Engineer: How does the starting antibody Fv sit on its target, the cell shape determination protein CcmA from Amphibacillus?

Target: MLNKKKKQKVIETIIGKETVIEGNIKLPTSLRIDGKVYGEIKCEGNVYIGKHGYAEPAIEAKNIIVAGEANGNIIVSEKIQIHAGGKVSGQVQSGGLIIEEGGLFNGNSTIHTPNKHTKKSTESKNKAI

Starting design: VH: EVQLVESGGGLIQPGGSLRLSCAASGFTLSNYFMSWVRQAPGKGLEWVSVISSFGRIYYADSVKGRFTISRDNSKNTLYLQMSSLRAEDTAVYYCARTRRRAFDYWGQGTMVTVSS VL: DIQMTQSPFTLSASVGDRVTITCRASQSIYHNLNWYQQKPGKAPKLLIYAASNLQSGVPSRFSGSESGTDFTLTISSLQPEDFATYYCQQYFGLPSTFGQGTKVEIK

Structure prediction before any mutation:
Amino acid sequence: MLNKKKKQKVIETIIGKETVIEGNIKLPTSLRIDGKVYGEIKCEGNVYIGKHGYAEPAIEAKNIIVAGEANGNIIVSEKIQIHAGGKVSGQVQSGGLIIEEGGLFNGNSTIHTPNKHTKKSTESKNKAI
Amino acid sequence: EVQLVESGGGLIQPGGSLRLSCAASGFTLSNYFMSWVRQAPGKGLEWVSVISSFGRIYYADSVKGRFTISRDNSKNTLYLQMSSLRAEDTAVYYCARTRRRAFDYWGQGTMVTVSS
Amino acid sequence: DIQMTQSPFTLSASVGDRVTITCRASQSIYHNLNWYQQKPGKAPKLLIYAASNLQSGVPSRFSGSESGTDFTLTISSLQPEDFATYYCQQYFGLPSTFGQGTKVEIK
């Protein structure tokens, strides 16, 4: 568990600024995109889209951090974070959406909740394990 | 040369089941998003379902729970299993390959007629 | 769901005419709009992808443009083989949706 979590955070693949990939990318680790990717991306770790980076049409990851642009169907198990100047467009599913000042989101966002128990009644929103 | 060939259409009664096949050649099917698109006689185009390169599956609401998209990568073939068929499912069914978020290749279609 | 409203439904034109067909999206889809040509009894054929990019093998008399949520397909000089039905399609999100079609007929 701990070793897998550490490995997932490692950025083993970087797509350089002038690189254009038309193809699918599947990684057990994290991915940094400074170029353009046209294809399905599936990372067990995080996807980082740099200021000049672009990705479409589908991204599945733990977290996505966008300073550049992502477009399409985005599914993350934790958070989508859009930095200033970043742009996300499309249908997204996540555990949370963070938009920094100057970040843009256009589309639909569905927040999924991990299976957490909450105490019933109008006053309480407790987690239960 | 890229080619898509649909088969398995026919006449079926309401409530019946039918399995459509789409044989792909000239490319590896599992490297692309593959869709089914239908067209009722004299009507426009309606997207039905897609399977992604990595196997994520999506359906139009009109067919959810009744249709199942699948593929057999060893046969380079896409399938659509249709059940609980209704008259409004009557259409020509096309398979289509996705590239750059467009359907760049289509098969010739197979006709499904649902009638008593 | 994203609705695509296409106009006109039917268009009568002569060979050599400039033809324009419009498609309006119910929300912003950016450039994620495709155009297809369909002849009777045939499968659709991709003409334009990403609003304005000409598909390989498609004649240069076809062009696409966008303004906000409005998209236009233009045929600069209609040829006999261009009499067909034309569809726009958004692939910004799922379900992907098509316009209802524009039939281009001989005047």

Analyst: Every structure here is predicted, and every outcome is inferred from those structures, never measured. Binder residues carry HC or LC for heavy or light chain, unlabelled residues are the target's, and numbering is sequential along each chain.

The Fv lies across a face made mostly of strands. HC F33, HC S52, HC S53 and HC F54 gather around E40, while heavy-chain arginines pair with E22, E56 and E60. The light chain meets S89, G90, Q91 and N106.

Engineer: HC R56 forms a salt bridge with E60 and rests against I75. Should HC R56V bind worse than the starting design?

Analyst: Yes, it is predicted to bind far worse. No reliable pose emerges, but valine presumably lacks both the reach and the charge to engage E60.

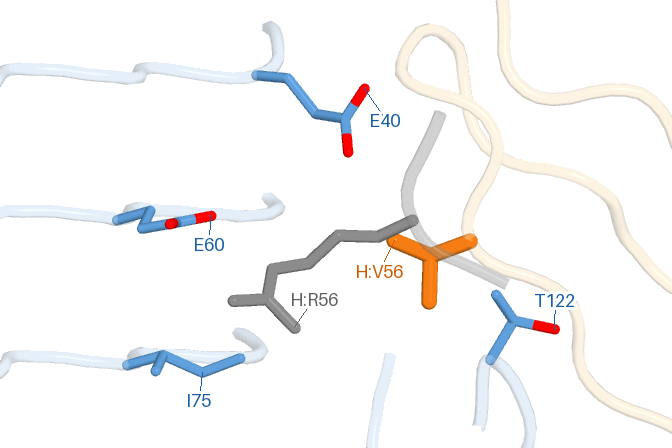
HC R56V is shown with the old side chain gray, the new one orange, and target E40, E60, I75 and T122 blue. Only one of the repeated predictions is pictured each time, with dashes for its possible hydrogen bonds; the text counts only contacts that most of the models share.

Engineer: HC S52 hydrogen-bonds to E40. Does HC S52G gain affinity?

Analyst: No, predicted affinity falls sharply, and the placement is uncertain. Glycine removes the hydroxyl that meets E40 and may also loosen CDR-H2.

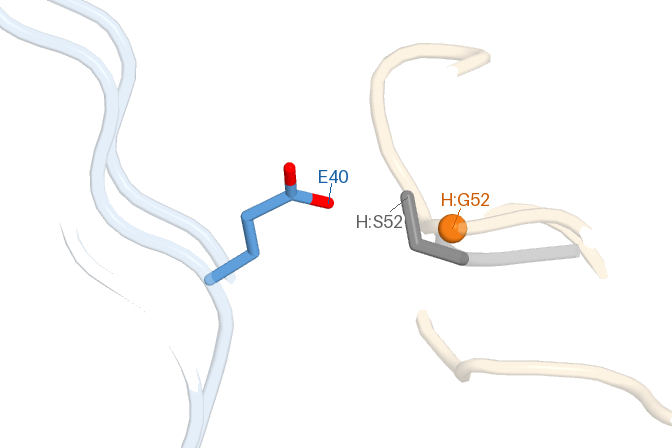
HC S52G is shown beside target E40.

Engineer: HC F54 lies against N24, I25, K26, E40 and K42, with a backbone hydrogen bond to E40. Is it correct that HC F54M outperforms the starting design?

Analyst: Incorrect; it is predicted to underperform badly, with no dependable pose. Flexible methionine probably cannot cover this broad patch as a flat ring does.

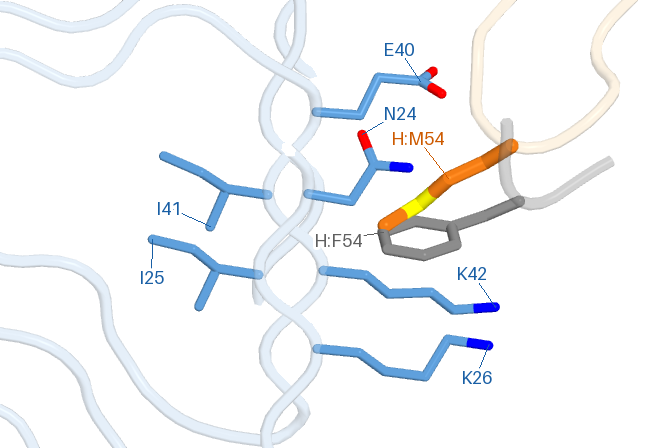
HC F54M is shown among target N24, I25, K26, E40 and K42.

Engineer: HC R101 pairs with E56, touches P57 and hydrogen-bonds to N71. Quick check on HC R101S: gain, loss, or wash?

Analyst: A predicted wash, so the starting design stays. The pose shifts, and serine touches I129 and hydrogen-bonds to its backbone. LC N32 gains a hydrogen bond to N71 and LC F92 reaches G107, which may offset the lost salt bridge.

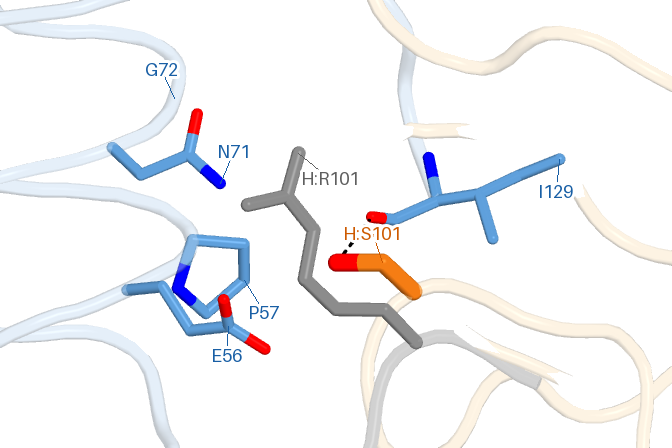
HC R101S is shown with target E56, P57, N71 and I129.

Engineer: Back to HC S52 and its hydrogen bond to E40. Any binding benefit from HC S52F?

Analyst: Yes, a predicted benefit, and this candidate becomes the current lead. The ring settles against E40, A58 and N73. HC F33 also gains P57 and A58, and LC F92 gains G107. Broader packing seems to outweigh the hydrogen bond.

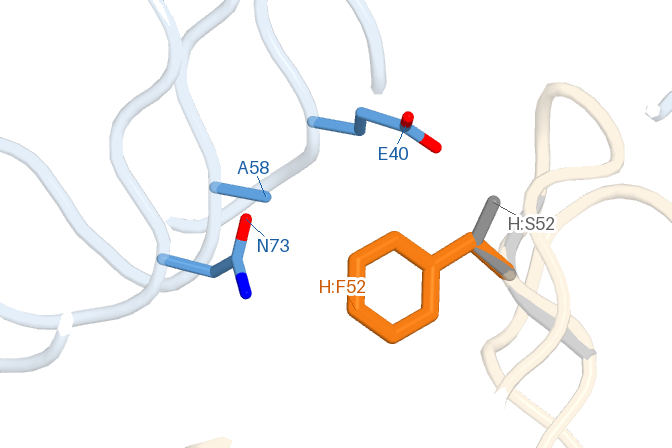
HC S52F is shown with target E40, A58 and N73, the old binder laid onto the new pose.

Engineer: HC R56 still pairs with E60 and leans on I75. Should HC R56S bind worse than the current lead?

Analyst: Yes, far worse in the prediction. The pose moves, and serine only grazes S121. With both valine and serine failing, the likely requirement is a long, positive side chain.

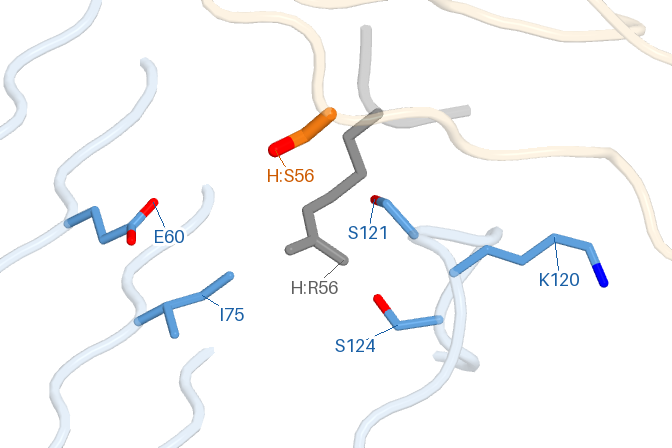
HC R56S is shown with target E60, I75 and S121.

Engineer: In the current lead, HC R100 rests on Y38. Does HC R100S raise affinity?

Analyst: No, predicted affinity is about unchanged, so arginine stays. In a shifted pose, serine touches Y38 and P57. HC R99 loses its salt bridge to E22, while HC R101 picks one up there and trades P57 for Y38. LC Y30 also reaches K87. The CDR-H3 arginines seem able to cover for one another.

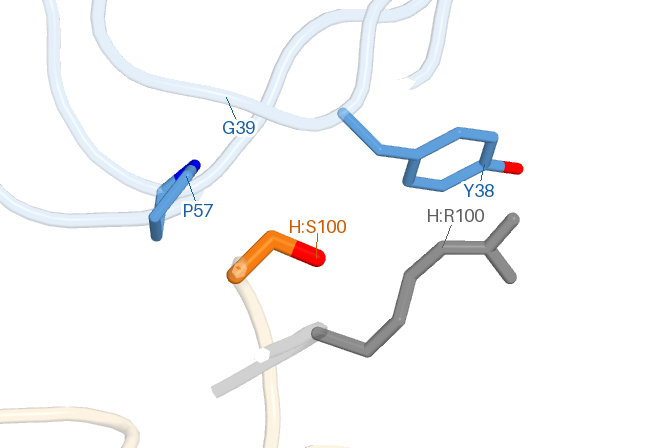
HC R100S is shown with target Y38, G39 and P57, the old binder laid onto the new pose.

Engineer: HC F52 contacts E40, A58 and N73. Is it fair to say HC F52L outperforms the current lead?

Analyst: No, it is predicted to underperform. Leucine keeps only E40, suggesting that it is too small to span the patch.

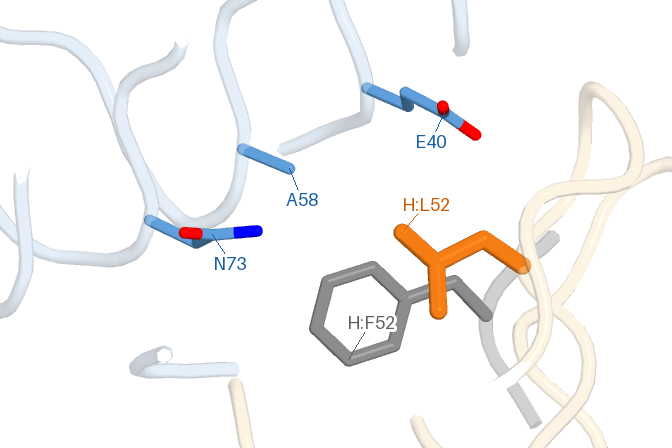
HC F52L is shown with target E40, A58 and N73.

Engineer: HC I51 has no consistent contact with the target. Is HC I51P a gain, a loss, or a wash?

Analyst: A large predicted loss, with no trustworthy pose. Contacts do not explain it. Proline removes a backbone hydrogen-bond donor and may distort the start of CDR-H2.

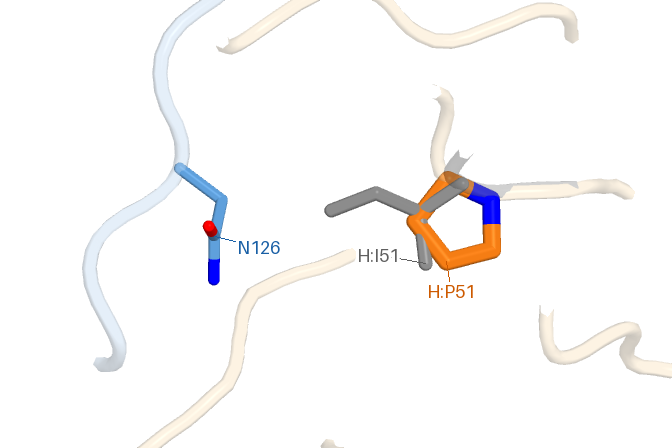
HC I51P is shown with target N126, the variant laid onto the earlier design's pose.

Engineer: HC F33 sits against E40, P57 and A58. Any benefit from HC F33Y?

Analyst: None; it is a severe predicted liability, and the pose is unresolved. The added hydroxyl may crowd this spot or be buried without a partner.

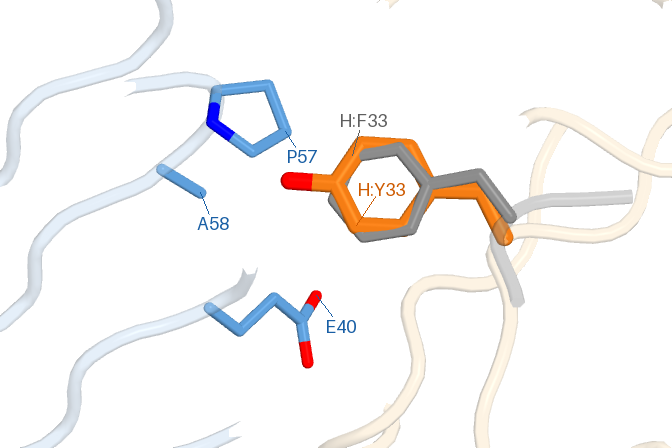
HC F33Y is shown with target E40, P57 and A58.

Engineer: HC F52I replaces the ring lying on E40, A58 and N73. Should we expect weaker binding than the current lead's?

Analyst: Yes, much weaker binding is expected, and no convincing pose appears. Like leucine, isoleucine lacks the ring's breadth, and its branching near the backbone may fit the loop poorly.

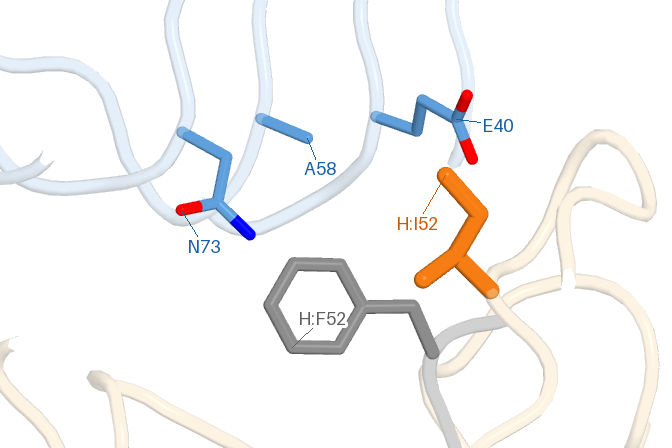
HC F52I is shown with target E40, A58 and N73.

Engineer: HC S30 only brushes N24. Is HC S30V a replacement that gains affinity?

Analyst: No, modelled affinity is about the same, so serine stays. Valine also just skims N24, probably too peripheral to matter. HC R56 gains contact with K120, to no evident benefit.

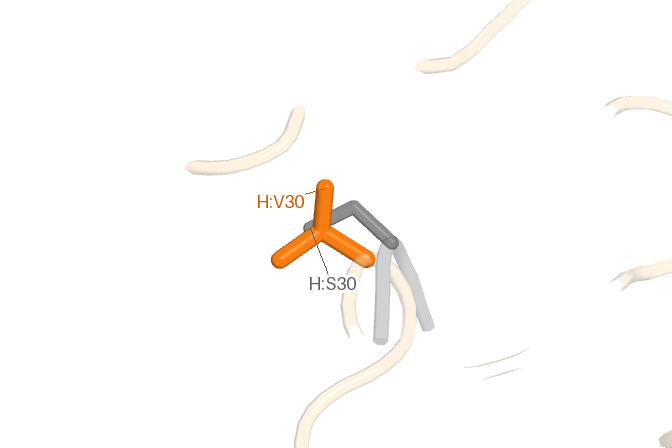
HC S30V is shown with no target residue close enough to draw.

Engineer: LC L94 makes a backbone hydrogen bond to Q91. Is it correct that LC L94F outperforms the current lead?

Analyst: Correct, it is predicted to bind better and is carried forward with HC S52F. The backbone bond persists, and LC Y30 gains K87. The ring adds no contact of its own, so the cause is unclear.

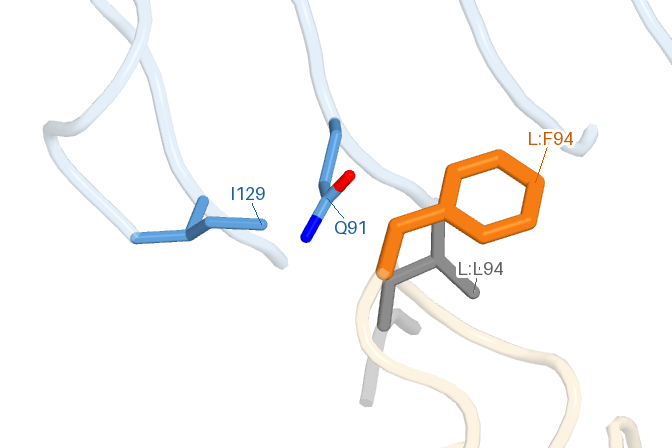
LC L94F is shown with target Q91 and I129.

Engineer: LC F92 lies over S89, G90 and G107. Quick check on LC F92Y: gain, loss, or wash?

Analyst: A predicted loss. Tyrosine keeps G90 and G107, loses S89, and hydrogen-bonds to N106 and to the backbones of N106 and G107. Those bonds may not repay the cost of stripping water from the hydroxyl.

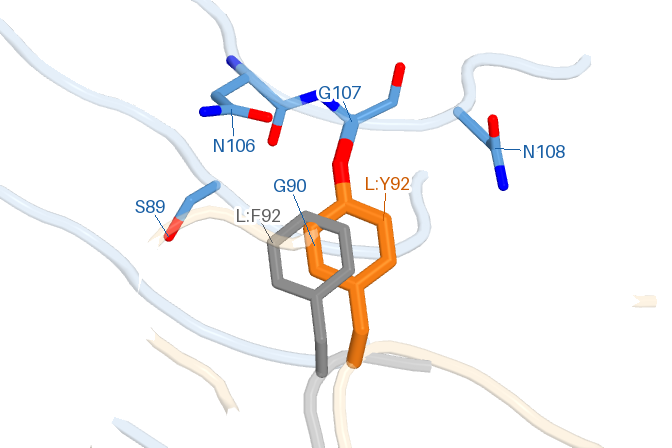
LC F92Y is shown with target S89, G90, N106 and G107.

Engineer: Any benefit from LC F92L, which replaces that same ring over S89, G90 and G107?

Analyst: Yes, a predicted benefit, and it joins the current lead. Leucine keeps G90 and G107 but drops S89, and LC Y30 loses K87, so contacts alone do not explain the gain. A compact nonpolar side chain may fit more easily against the backbone these glycines expose.

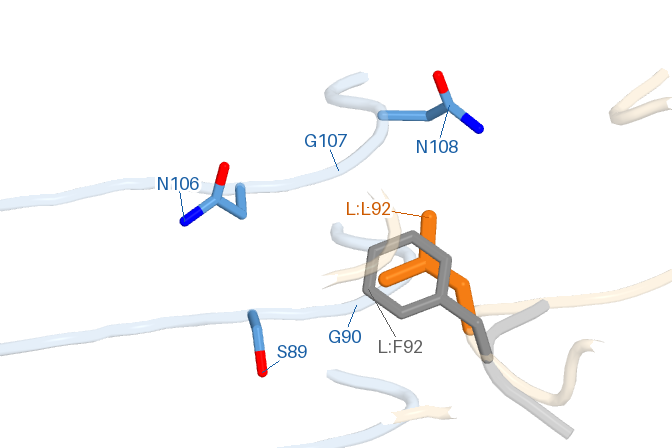
LC F92L is shown with target S89, G90, N106 and G107.

Engineer: HC S30 still just grazes N24. Should HC S30I bind worse than the current lead?

Analyst: No, it is predicted to bind about the same, and it is not kept. Like valine, isoleucine scarcely reaches N24, suggesting that extra bulk has little to work with here.

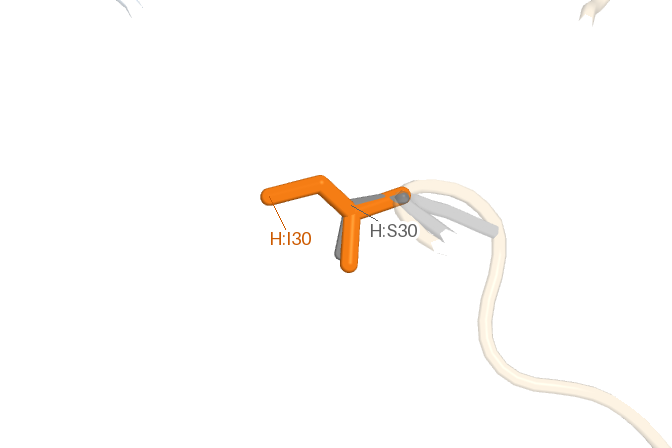
HC S30I is shown with no target residue near enough to draw.

Engineer: Which design comes out best overall?

Analyst: The one carrying HC S52F/LC F92L/LC L94F. It is predicted to bind far better than the start, and its modelled interface is confident.

Final design: VH: EVQLVESGGGLIQPGGSLRLSCAASGFTLSNYFMSWVRQAPGKGLEWVSVIFSFGRIYYADSVKGRFTISRDNSKNTLYLQMSSLRAEDTAVYYCARTRRRAFDYWGQGTMVTVSS VL: DIQMTQSPFTLSASVGDRVTITCRASQSIYHNLNWYQQKPGKAPKLLIYAASNLQSGVPSRFSGSESGTDFTLTISSLQPEDFATYYCQQYLGFPSTFGQGTKVEIK

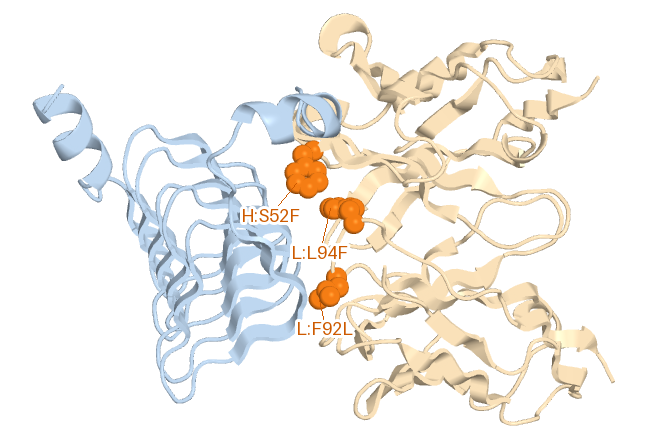
The whole final complex is shown with the target pale blue, the binder pale orange, and side chains that differ from the start as orange spheres.

Engineer: What does this target want from a binder?

Analyst: The predictions favor phenylalanines around E40: HC F33 toward P57 and A58, HC F52 toward A58 and N73, and HC F54 across N24 to K26 and K42. They also favor the long, positive HC R56 beside E60. On the light chain, they prefer compact, nonpolar LC L92 over G90 and G107 and, for less clear reasons, LC F94 by Q91.

HC S30 appears tolerant, and HC R100 and HC R101 each accept serine singly, with a shift in pose. The predictions argue against shortening HC R56, putting proline at HC 51 or glycine at HC 52, swapping the CDR-H2 phenylalanines for aliphatic side chains, and using tyrosine at HC 33 or LC 92, even where it adds hydrogen bonds.